# A nanobody against ribosomal protein uS8c

The target was uS8c, a protein of the small subunit of the chloroplast ribosome. The site lay mostly on its β-strands, bordered by loops and a helix.

Target sequence: MGNDIIANMITAIRNANLGRAETVEVPATNLTRNIAKILLREGFIESFSEHQENKNSFLIFILKYRGKKRKPYITTLRRISKPGLRIYSNYQEIPRVLGGTGIVILSTSRGIITDREARQKQVGGEILCYVW

Starting nanobody (VHH): QVQLQESGGGLVQAGGSLRLSCATSTHTLSRYIMAWFRQAPGKEREFVAVLSRSGSFTDYANSVKNRFTISRDNAKNTVYLQMNSLKPEDTAVYYCAAARNIYNWRSSESYDNWGQGTQVTVSS

Predicted starting complex, target first:
């Protein structure tokens, strides 16, 4: 069983949101970059950028909050498919999150994409996480 | 589209200070990620500083860290770059840049809105 980079990213974001931190740092991998791009495009984060020290590459996310209470834009990130228990779906059976206001992030033959994109492209894949 | 106009450049001796200003056309400066870049002759435009939309996060190029400070005044719709302990290698045209949503805020290609630039010259 390898390191679960998605689970670690989810935990880092959750902890940052609890503390209302402006940023969170996660390791830069192809997987985290592609998830970050989806989070940015879907409006869950303000921005992200990759930075590199000689030995390591990291992403820094700028987190979003709304209102006087500074409610996080990311309410929940839930890890679905895990090492040791992978979860797959065809494009017709992808669950809807919060009646469609949340998103499902999938790993497919067409890359890391959302449930909407998977249905449009008619591809199934591994369900990585839910975001709302 | 936001229009940007830099001012405050000039000639200064090494060790001196200068404050650059970037006047913006927006009434809602907090909707933008704001950055400063600079370009010396014969070099590519390089990242200097960035300020998040909320104003609470900043990032700086290593070469200017602890000497330069990015800030803004929402009432005046203006962004600033306070430059202290200036060195001859800080000599460049300085540009203000803006974006609403980007990734790689250190990359000049991520910004769609640019000012015309202001020259800063640091003599030894």
């Amino acid at each position: 069983m390898g390191n679960d980079i998605i689970a670690n990213m989810i935990t880092a974001i959750r902890n940052a949101n609890l503390g209302r931190a402006e940023t969170v740092e996660v390791p830069a991998t192809n997987l985290t970059r592609n998830i970050a791009k989806i989070l940015l495009r879907e409006g869950f984060i303000e921005s992200f950028s990759e930075h590199q020290e000689n030995k390591n590459s990291f992403l820094i996310f700028i987190l979003k909050y709304r209102g006087k209470k500074r409610k996080p834009y990311i309410t929940t990130l839930r890890r679905i498919s895990k090492p040791g228990l992978r979860i797959y779906s065809n494009y017709q059976e992808i669950p809807r999150v919060l009646g469609g206001t949340g998103i499902v992030i999938l790993s497919t033959s067409r890359g890391i994409i959302t449930d909407r994109e998977a249905r449009q492209k008619q591809v199934g894949g591994e369900i990585l996480c839910y975001v709302w | 589209q936001v229009q940007l106009q830099e001012s405050g450049g000039g000639l200064v001796q090494a060790g001196g200070s200068l404050r650059l200003s970037c006047a913006t056309s927006t009434h809602t400066l907090s909707r933008y990620i704001m950055a400063w870049f600079r370009q010396a002759p014969g070099k590519e435009r390089e990242f200097v500083a960035v300020l998040s939309r909320s104003g609470s996060f900043t990032d700086y190029a290593n070469s200017v860290k602890n000497r330069f400070t990015i800030s803004r005044d929402n009432a005046k719709n203006t962004v600033y770059l306070q430059m202290n302990s200036l060195k001859p290698e800080d000599t460049a045209v300085y540009y203000c840049a803006a974006a609403r949503n980007i990734y790689n805020w250190r990359s000049s290609e991520s910004y769609d809105n640019w000012g015309q630039g202001t020259q800063v010259t640091v003599s030894s």

Residues are numbered sequentially along each chain, not by an antibody scheme. All structures and effects on binding were computed, so they are plausible guesses and not measurements.

In the starting model, the binder's CDR3 ran along the target strand from E46 to E50. Binder I102 made a backbone hydrogen bond to target S47, binder Y103 rested on target F48, and binder N104 hydrogen-bonded to the backbone of target F48 and E50. Binder W105 covered target S47, F48, S49, I60 and I62.

From CDR2, S52 and F57 met target I62, with F57 also touching target T23, and binder S56 hydrogen-bonded to target E22. Binder R53 and I33, the latter from CDR1, lay against target E46. A script chose the substitutions, and each trial was built on and compared with the best design so far.

## The loops around target E46 and S47

Trial 1 made I33T/I102L/Y103F, which was predicted to be harmful. The variant could not be placed reliably on the target, leaving no new contacts to inspect. The original residues had touched target E46, S47 and F48, respectively. Threonine is smaller and more polar than isoleucine, leucine branches differently, and phenylalanine lacks tyrosine's hydroxyl. Any of these could have disturbed the fit along the strand, and the starting design was kept.

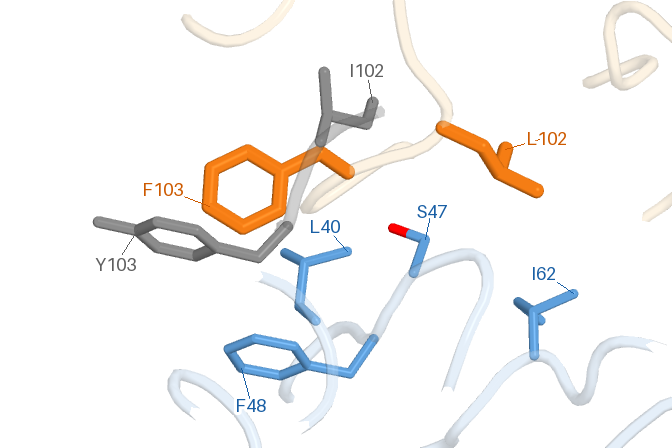
Binder Y103F and I102L near target L40, S47, F48 and I62, with old side chains in gray, new ones in orange and target residues in blue. Here and below, any dashes link polar atoms that lie close in one sampled model; the text counts only contacts that most of the models share.

In trial 2, S56R/N101A/I102P was predicted to be very helpful. Binder P102 kept the backbone hydrogen bond to target S47 and now packed against that residue too. Binder R56 gave up serine's hydrogen bond to target E22 but lay against both E22 and target R70, despite the latter's like charge. Binder A101, like the asparagine before it, only grazed target L40 and E46. Nearby, binder N104 settled against target S49 and lost its bonds to the backbone of target F48 and E50.

Proline restricts the backbone and may have held CDR3 in a shape suited to the strand, although this trial could not apportion the credit. All three substitutions were carried forward.

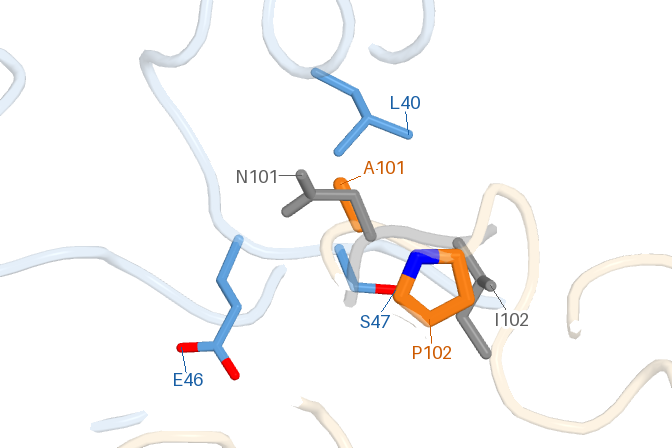
Binder I102P and N101A beside target L40, E46 and S47.

S52T/R53Y/R100Y, in trial 3, was predicted to be very harmful, and no dependable pose emerged. Binder S52 had sat against target I62, while binder R53 had packed on target E46 and bonded to it through the backbone. Binder R100 had only brushed that glutamate. Removing two positive charges near an acidic residue may have been costly, or threonine's extra methyl group may have crowded position 52.

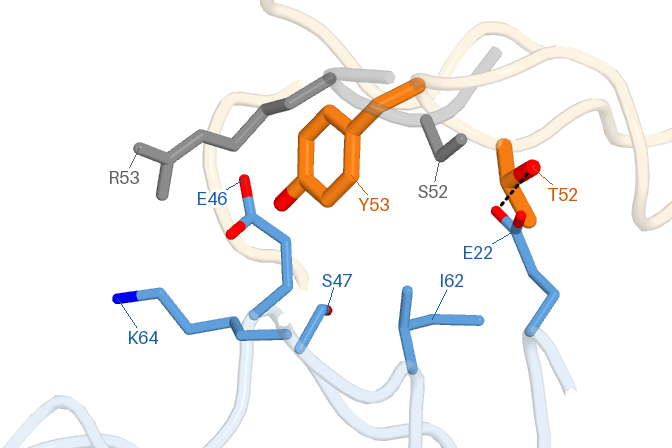
Binder R53Y and S52T with target E22, E46, S47, I62 and K64.

Trial 4 introduced S54Y/R56H/A101R, and the prediction was that it did great harm. The model found no convincing placement. Binder S54 had been in faint contact with target E22, as had binder A101 with target L40 and E46, but faint contact need not mean there is room for a large side chain. Histidine might also have failed to reach target R70 as binder R56 had.

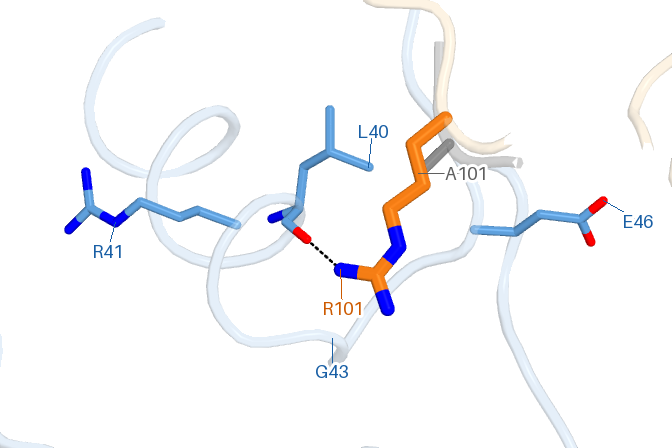
Binder A101R among target L40, R41, G43 and E46.

## CDR3 along target F48 to E50

For trial 5, R56V/Y103K/R106G was predicted to be harmful. Binder V56 still touched target E22 but no longer reached target R70. Binder Y103 had been resting on target K37, whereas the lysine lay on target L40. Binder R106 had packed against target H51, while the glycine only skimmed target S49. Lost packing, a more flexible loop or a new positive charge near target K37 could each have contributed.

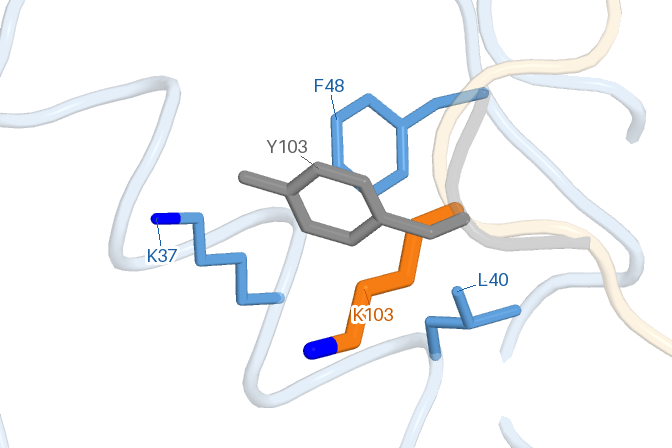
Binder Y103K near target K37, L40 and F48.

Trial 6, N104V/W105F, was predicted to be strongly harmful and yielded no trustworthy complex. Binder N104 had been hydrogen-bonded to target S49, a bond that valine's side chain cannot make. Binder W105 had spanned target S47 to S49 as well as the nonpolar I60 and I62. Phenylalanine's smaller ring would probably cover less of that patch, though the two effects could not be separated.

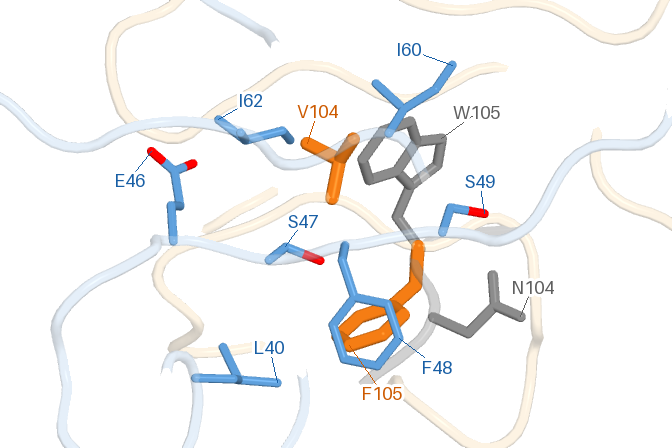
Binder W105F and N104V, laid onto the earlier design's pose, with target S47, F48, S49, I60 and I62.

Trial 7 made N104D alone, a substitution predicted to be helpful. The aspartate preserved asparagine's hydrogen bond and packing with target S49 and added a hydrogen bond to the backbone of target E50. Binder A101 also came to rest on target L40.

Aspartate is nearly the same size as asparagine, but both of its side-chain oxygens accept hydrogen bonds. That plausibly suited a spot offering a serine hydroxyl and a backbone NH. D104 became part of the best design so far.

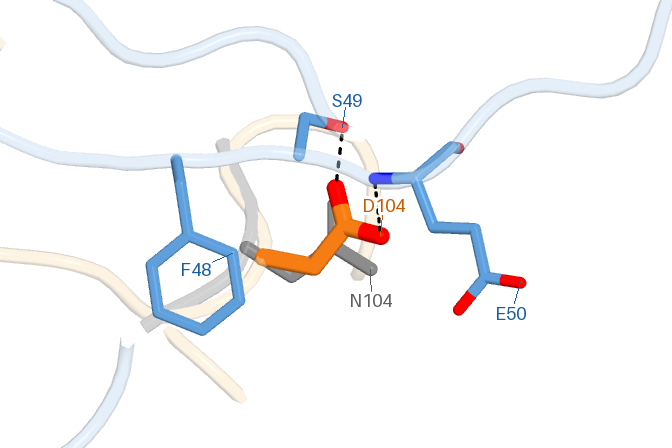
Binder N104D alongside target F48, S49 and E50.

## The patch around target I62 and its polar borders

In trial 8, R53W/F57K/Y103P was predicted to be very harmful. With no reliable pose, only the former contacts offered clues. Binder R53 had lain against target E46, binder F57 against target T23 and I62, and binder Y103 against target K37 and F48. The variant removed a positive charge beside an acid, put a charge on a largely nonpolar patch and placed a second proline directly after binder P102. Any of these might have been enough.

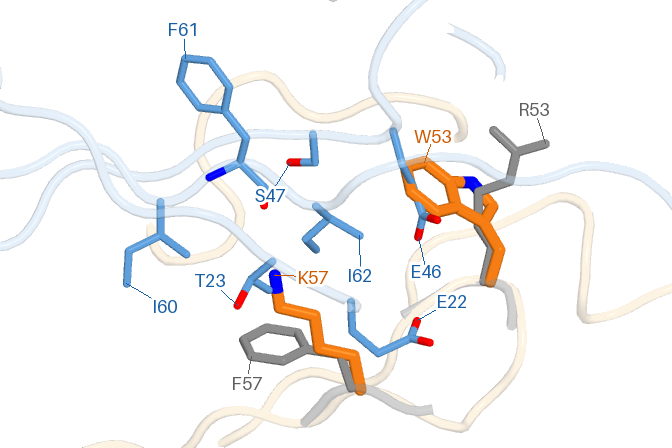
Binder R53W and F57K, superimposed on the earlier design's pose, near target E22, T23, E46, I60 and I62.

The single substitution of trial 9, S52Y, was predicted to do severe harm. Serine had fitted against target I62, whereas the tyrosine variant could not be positioned with confidence. The likeliest reading was that binder position 52 had little spare room, so even a nonpolar neighbour did not make an aromatic ring welcome. This agreed with trial 3, although threonine had not been tested alone.

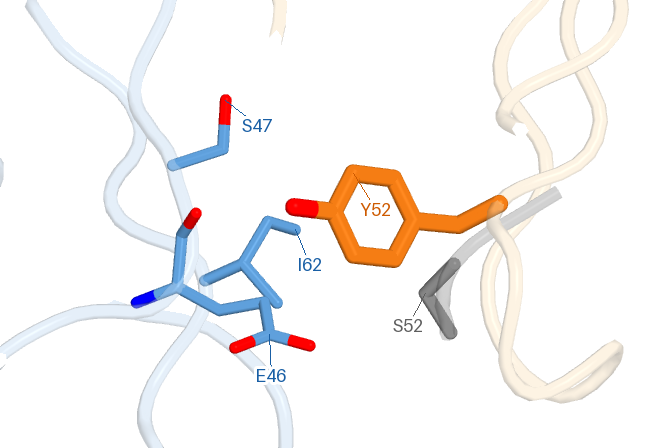
Binder S52Y next to target E46, S47 and I62.

Trial 10 paired R56L/D104E and was predicted to be harmful. Binder E104 reproduced aspartate's contacts with target S49 and E50, and binder S54 gained a hydrogen bond to target E22. Binder L56 stayed on target E22 but lost target R70, as valine had in trial 5. The repeated loss suggested that arginine's reach mattered. Glutamate's extra flexibility might also have carried a cost that the contacts did not reveal.

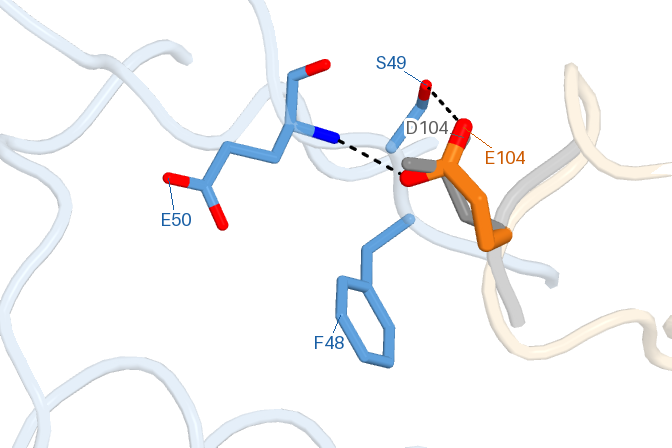
Binder D104E alongside target F48, S49 and E50.

S52I/W105N, tested in trial 11, was predicted to be highly harmful, and its placement remained uncertain. By then binder W105 had a backbone-to-backbone hydrogen bond with target F48, in addition to packing on target F48, S49, I60 and I62. A small, polar asparagine would be a poor replacement for that broad ring. However, isoleucine also added bulk at binder position 52, beside target I62, so the loss of tryptophan could not take all the blame.

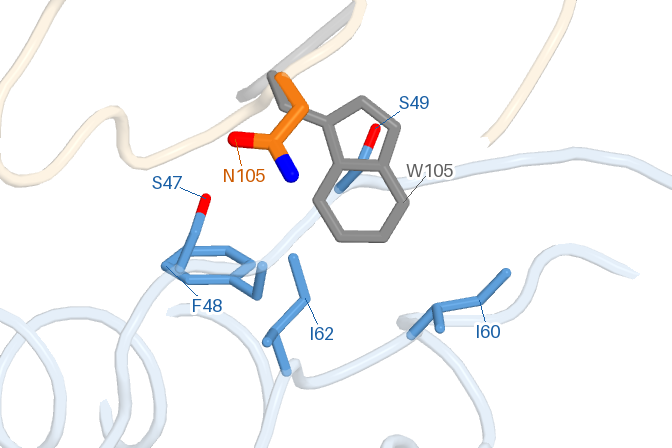
Binder W105N, laid onto the earlier design's pose, facing target S47, F48, S49, I60 and I62.

Trial 12 made R53K/F57L, predicted to be very harmful. Binder K53 retained the backbone hydrogen bond and packing with target E46, and it avoided arginine's close approach to the positive target K64. Binder L57 held on to target I62 but lost target T23. Elsewhere, binder S52 came away from target I62, and binder R56 from target R70.

Both substitutions preserved the general character of the side chain, yet contacts thinned across CDR2. The flat phenyl ring, the arginine or both may have helped to seat the whole loop.

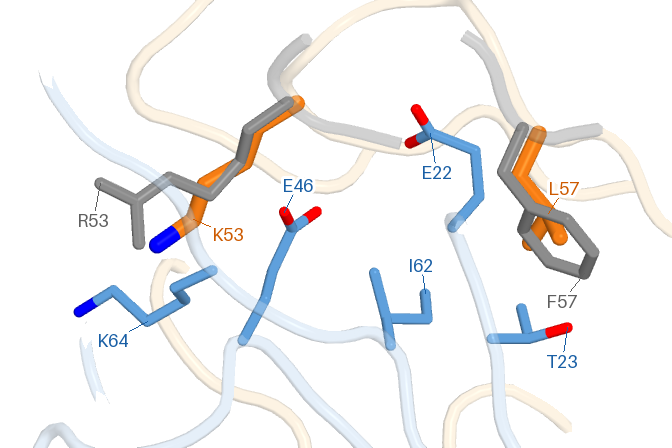
Binder F57L and R53K with target E22, T23, E46, I62 and K64.

## The target strand and its flanks

In trial 13, I33Y/S54A/D104G was predicted to be markedly harmful and gave no credible pose. Glycine removed the side chain through which binder D104 had bonded to target S49 and E50, and it probably loosened CDR3. Tyrosine may have been too large where binder I33 had met target E46. Binder S54 had made only glancing contact with target E22, but its part could not be ruled out.

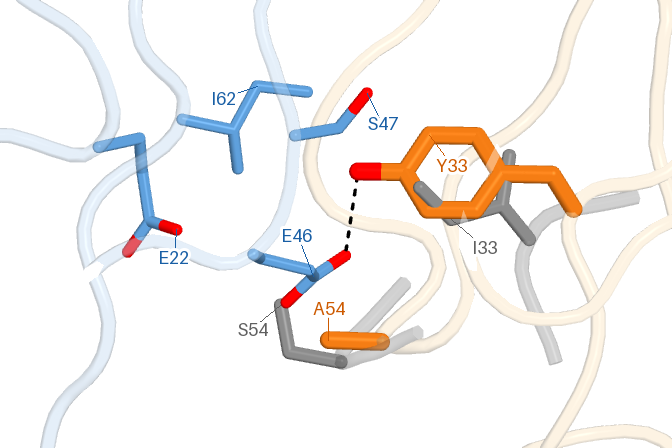
Binder I33Y and S54A near target E22, E46, S47 and I62.

For S54L/D104K in trial 14, the prediction was one of great harm. The model did not settle on a bound arrangement. Lysine put a long, positive hydrogen-bond donor where a short acceptor had engaged target S49 and the backbone of E50, which was a plausible mismatch. Leucine also brought nonpolar bulk close to target E22. The design from trial 7 remained the best so far.

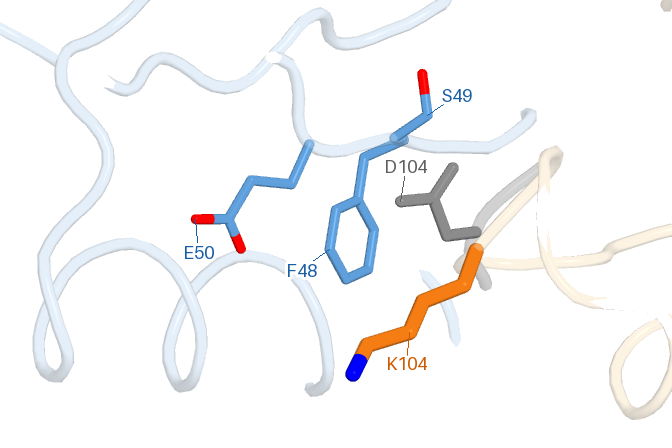
Binder D104K beside target F48, S49 and E50.

Trial 15 introduced R31D/Y103D, which was predicted to be helpful. Binder position 31, in CDR1, had no persistent contact with the target before or after. Binder D103 stayed against target F48 but lost tyrosine's contact with target K37, and binder D104 gained a backbone-to-backbone hydrogen bond with target F48.

A smaller residue at 103 may have let the loop lie closer to the strand. Both substitutions also made the binder more negative, which could suit a target rich in lysine and arginine. Neither was tested alone, and both were carried forward.

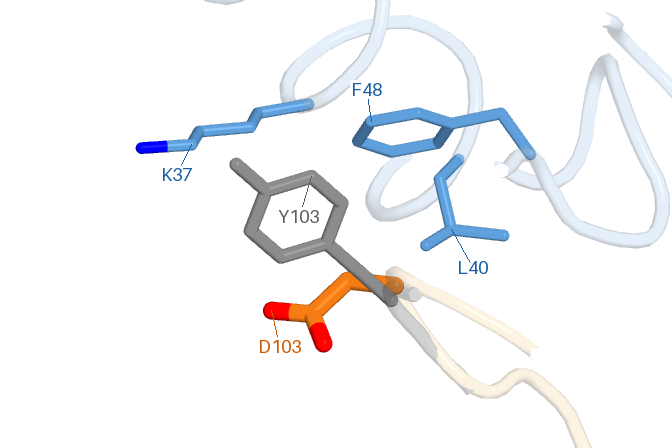
Binder Y103D near target K37, L40 and F48.

P102A, on its own in trial 16, was predicted to be very harmful. Alanine kept the backbone hydrogen bond to target S47 and even added backbone-to-backbone bonds with target E46 and F48, but it lost proline's packing on S47. The contacts alone did not explain so large a setback. Proline's ring probably mattered by restraining the loop as well as by touching the strand, which would also fit trial 2. P102 was retained.

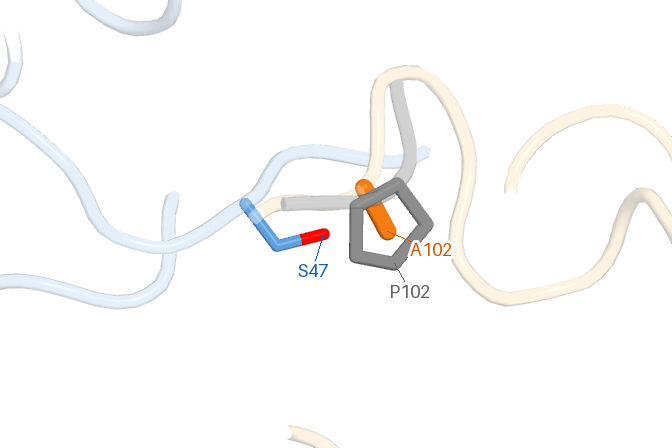
Binder P102A against target S47.

## The interface as a whole

The best design overall came from trial 15 and carried R31D/S56R/N101A/I102P/Y103D/N104D. Together these substitutions were predicted to be very helpful relative to the start, and the interface was modelled with confidence.

Final nanobody: QVQLQESGGGLVQAGGSLRLSCATSTHTLSDYIMAWFRQAPGKEREFVAVLSRSGRFTDYANSVKNRFTISRDNAKNTVYLQMNSLKPEDTAVYYCAAARAPDDWRSSESYDNWGQGTQVTVSS

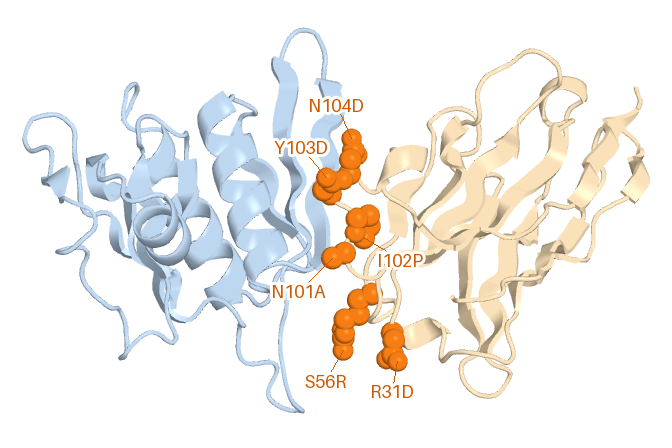
The final complex, with the target in pale blue, the binder in pale orange and side chains that differ from the start as orange spheres.

The predictions favored a CDR3 fitted closely to the target strand from E46 to E50. The clearest evidence, from single substitutions, supported proline at binder position 102, against target S47, and aspartate at binder position 104, hydrogen-bonded to target S49. Binder W105 supplied a broad aromatic surface over target F48, S49, I60 and I62, and both it and binder D104 paired with the backbone of target F48. A small binder A101 beside target L40, and acidic residues at binder positions 31 and 103, were favored only as parts of combinations.

In CDR2, the predictions favored a small serine at 52, arginine at 53 against target E46, arginine at 56 reaching target E22 and R70, and phenylalanine at 57 over target T23 and I62. In CDR1, I33 stayed against target E46. Apart from the comparison of serine with tyrosine at 52, these preferences rested on trials with several substitutions.

The predictions argued most directly against a bulky ring at binder position 52 and against giving up the proline at 102. With less certainty, they also disfavored shrinking binder W105, shortening binder R56, replacing binder R53 and F57 together, or putting a side chain that cannot accept hydrogen bonds at binder position 104.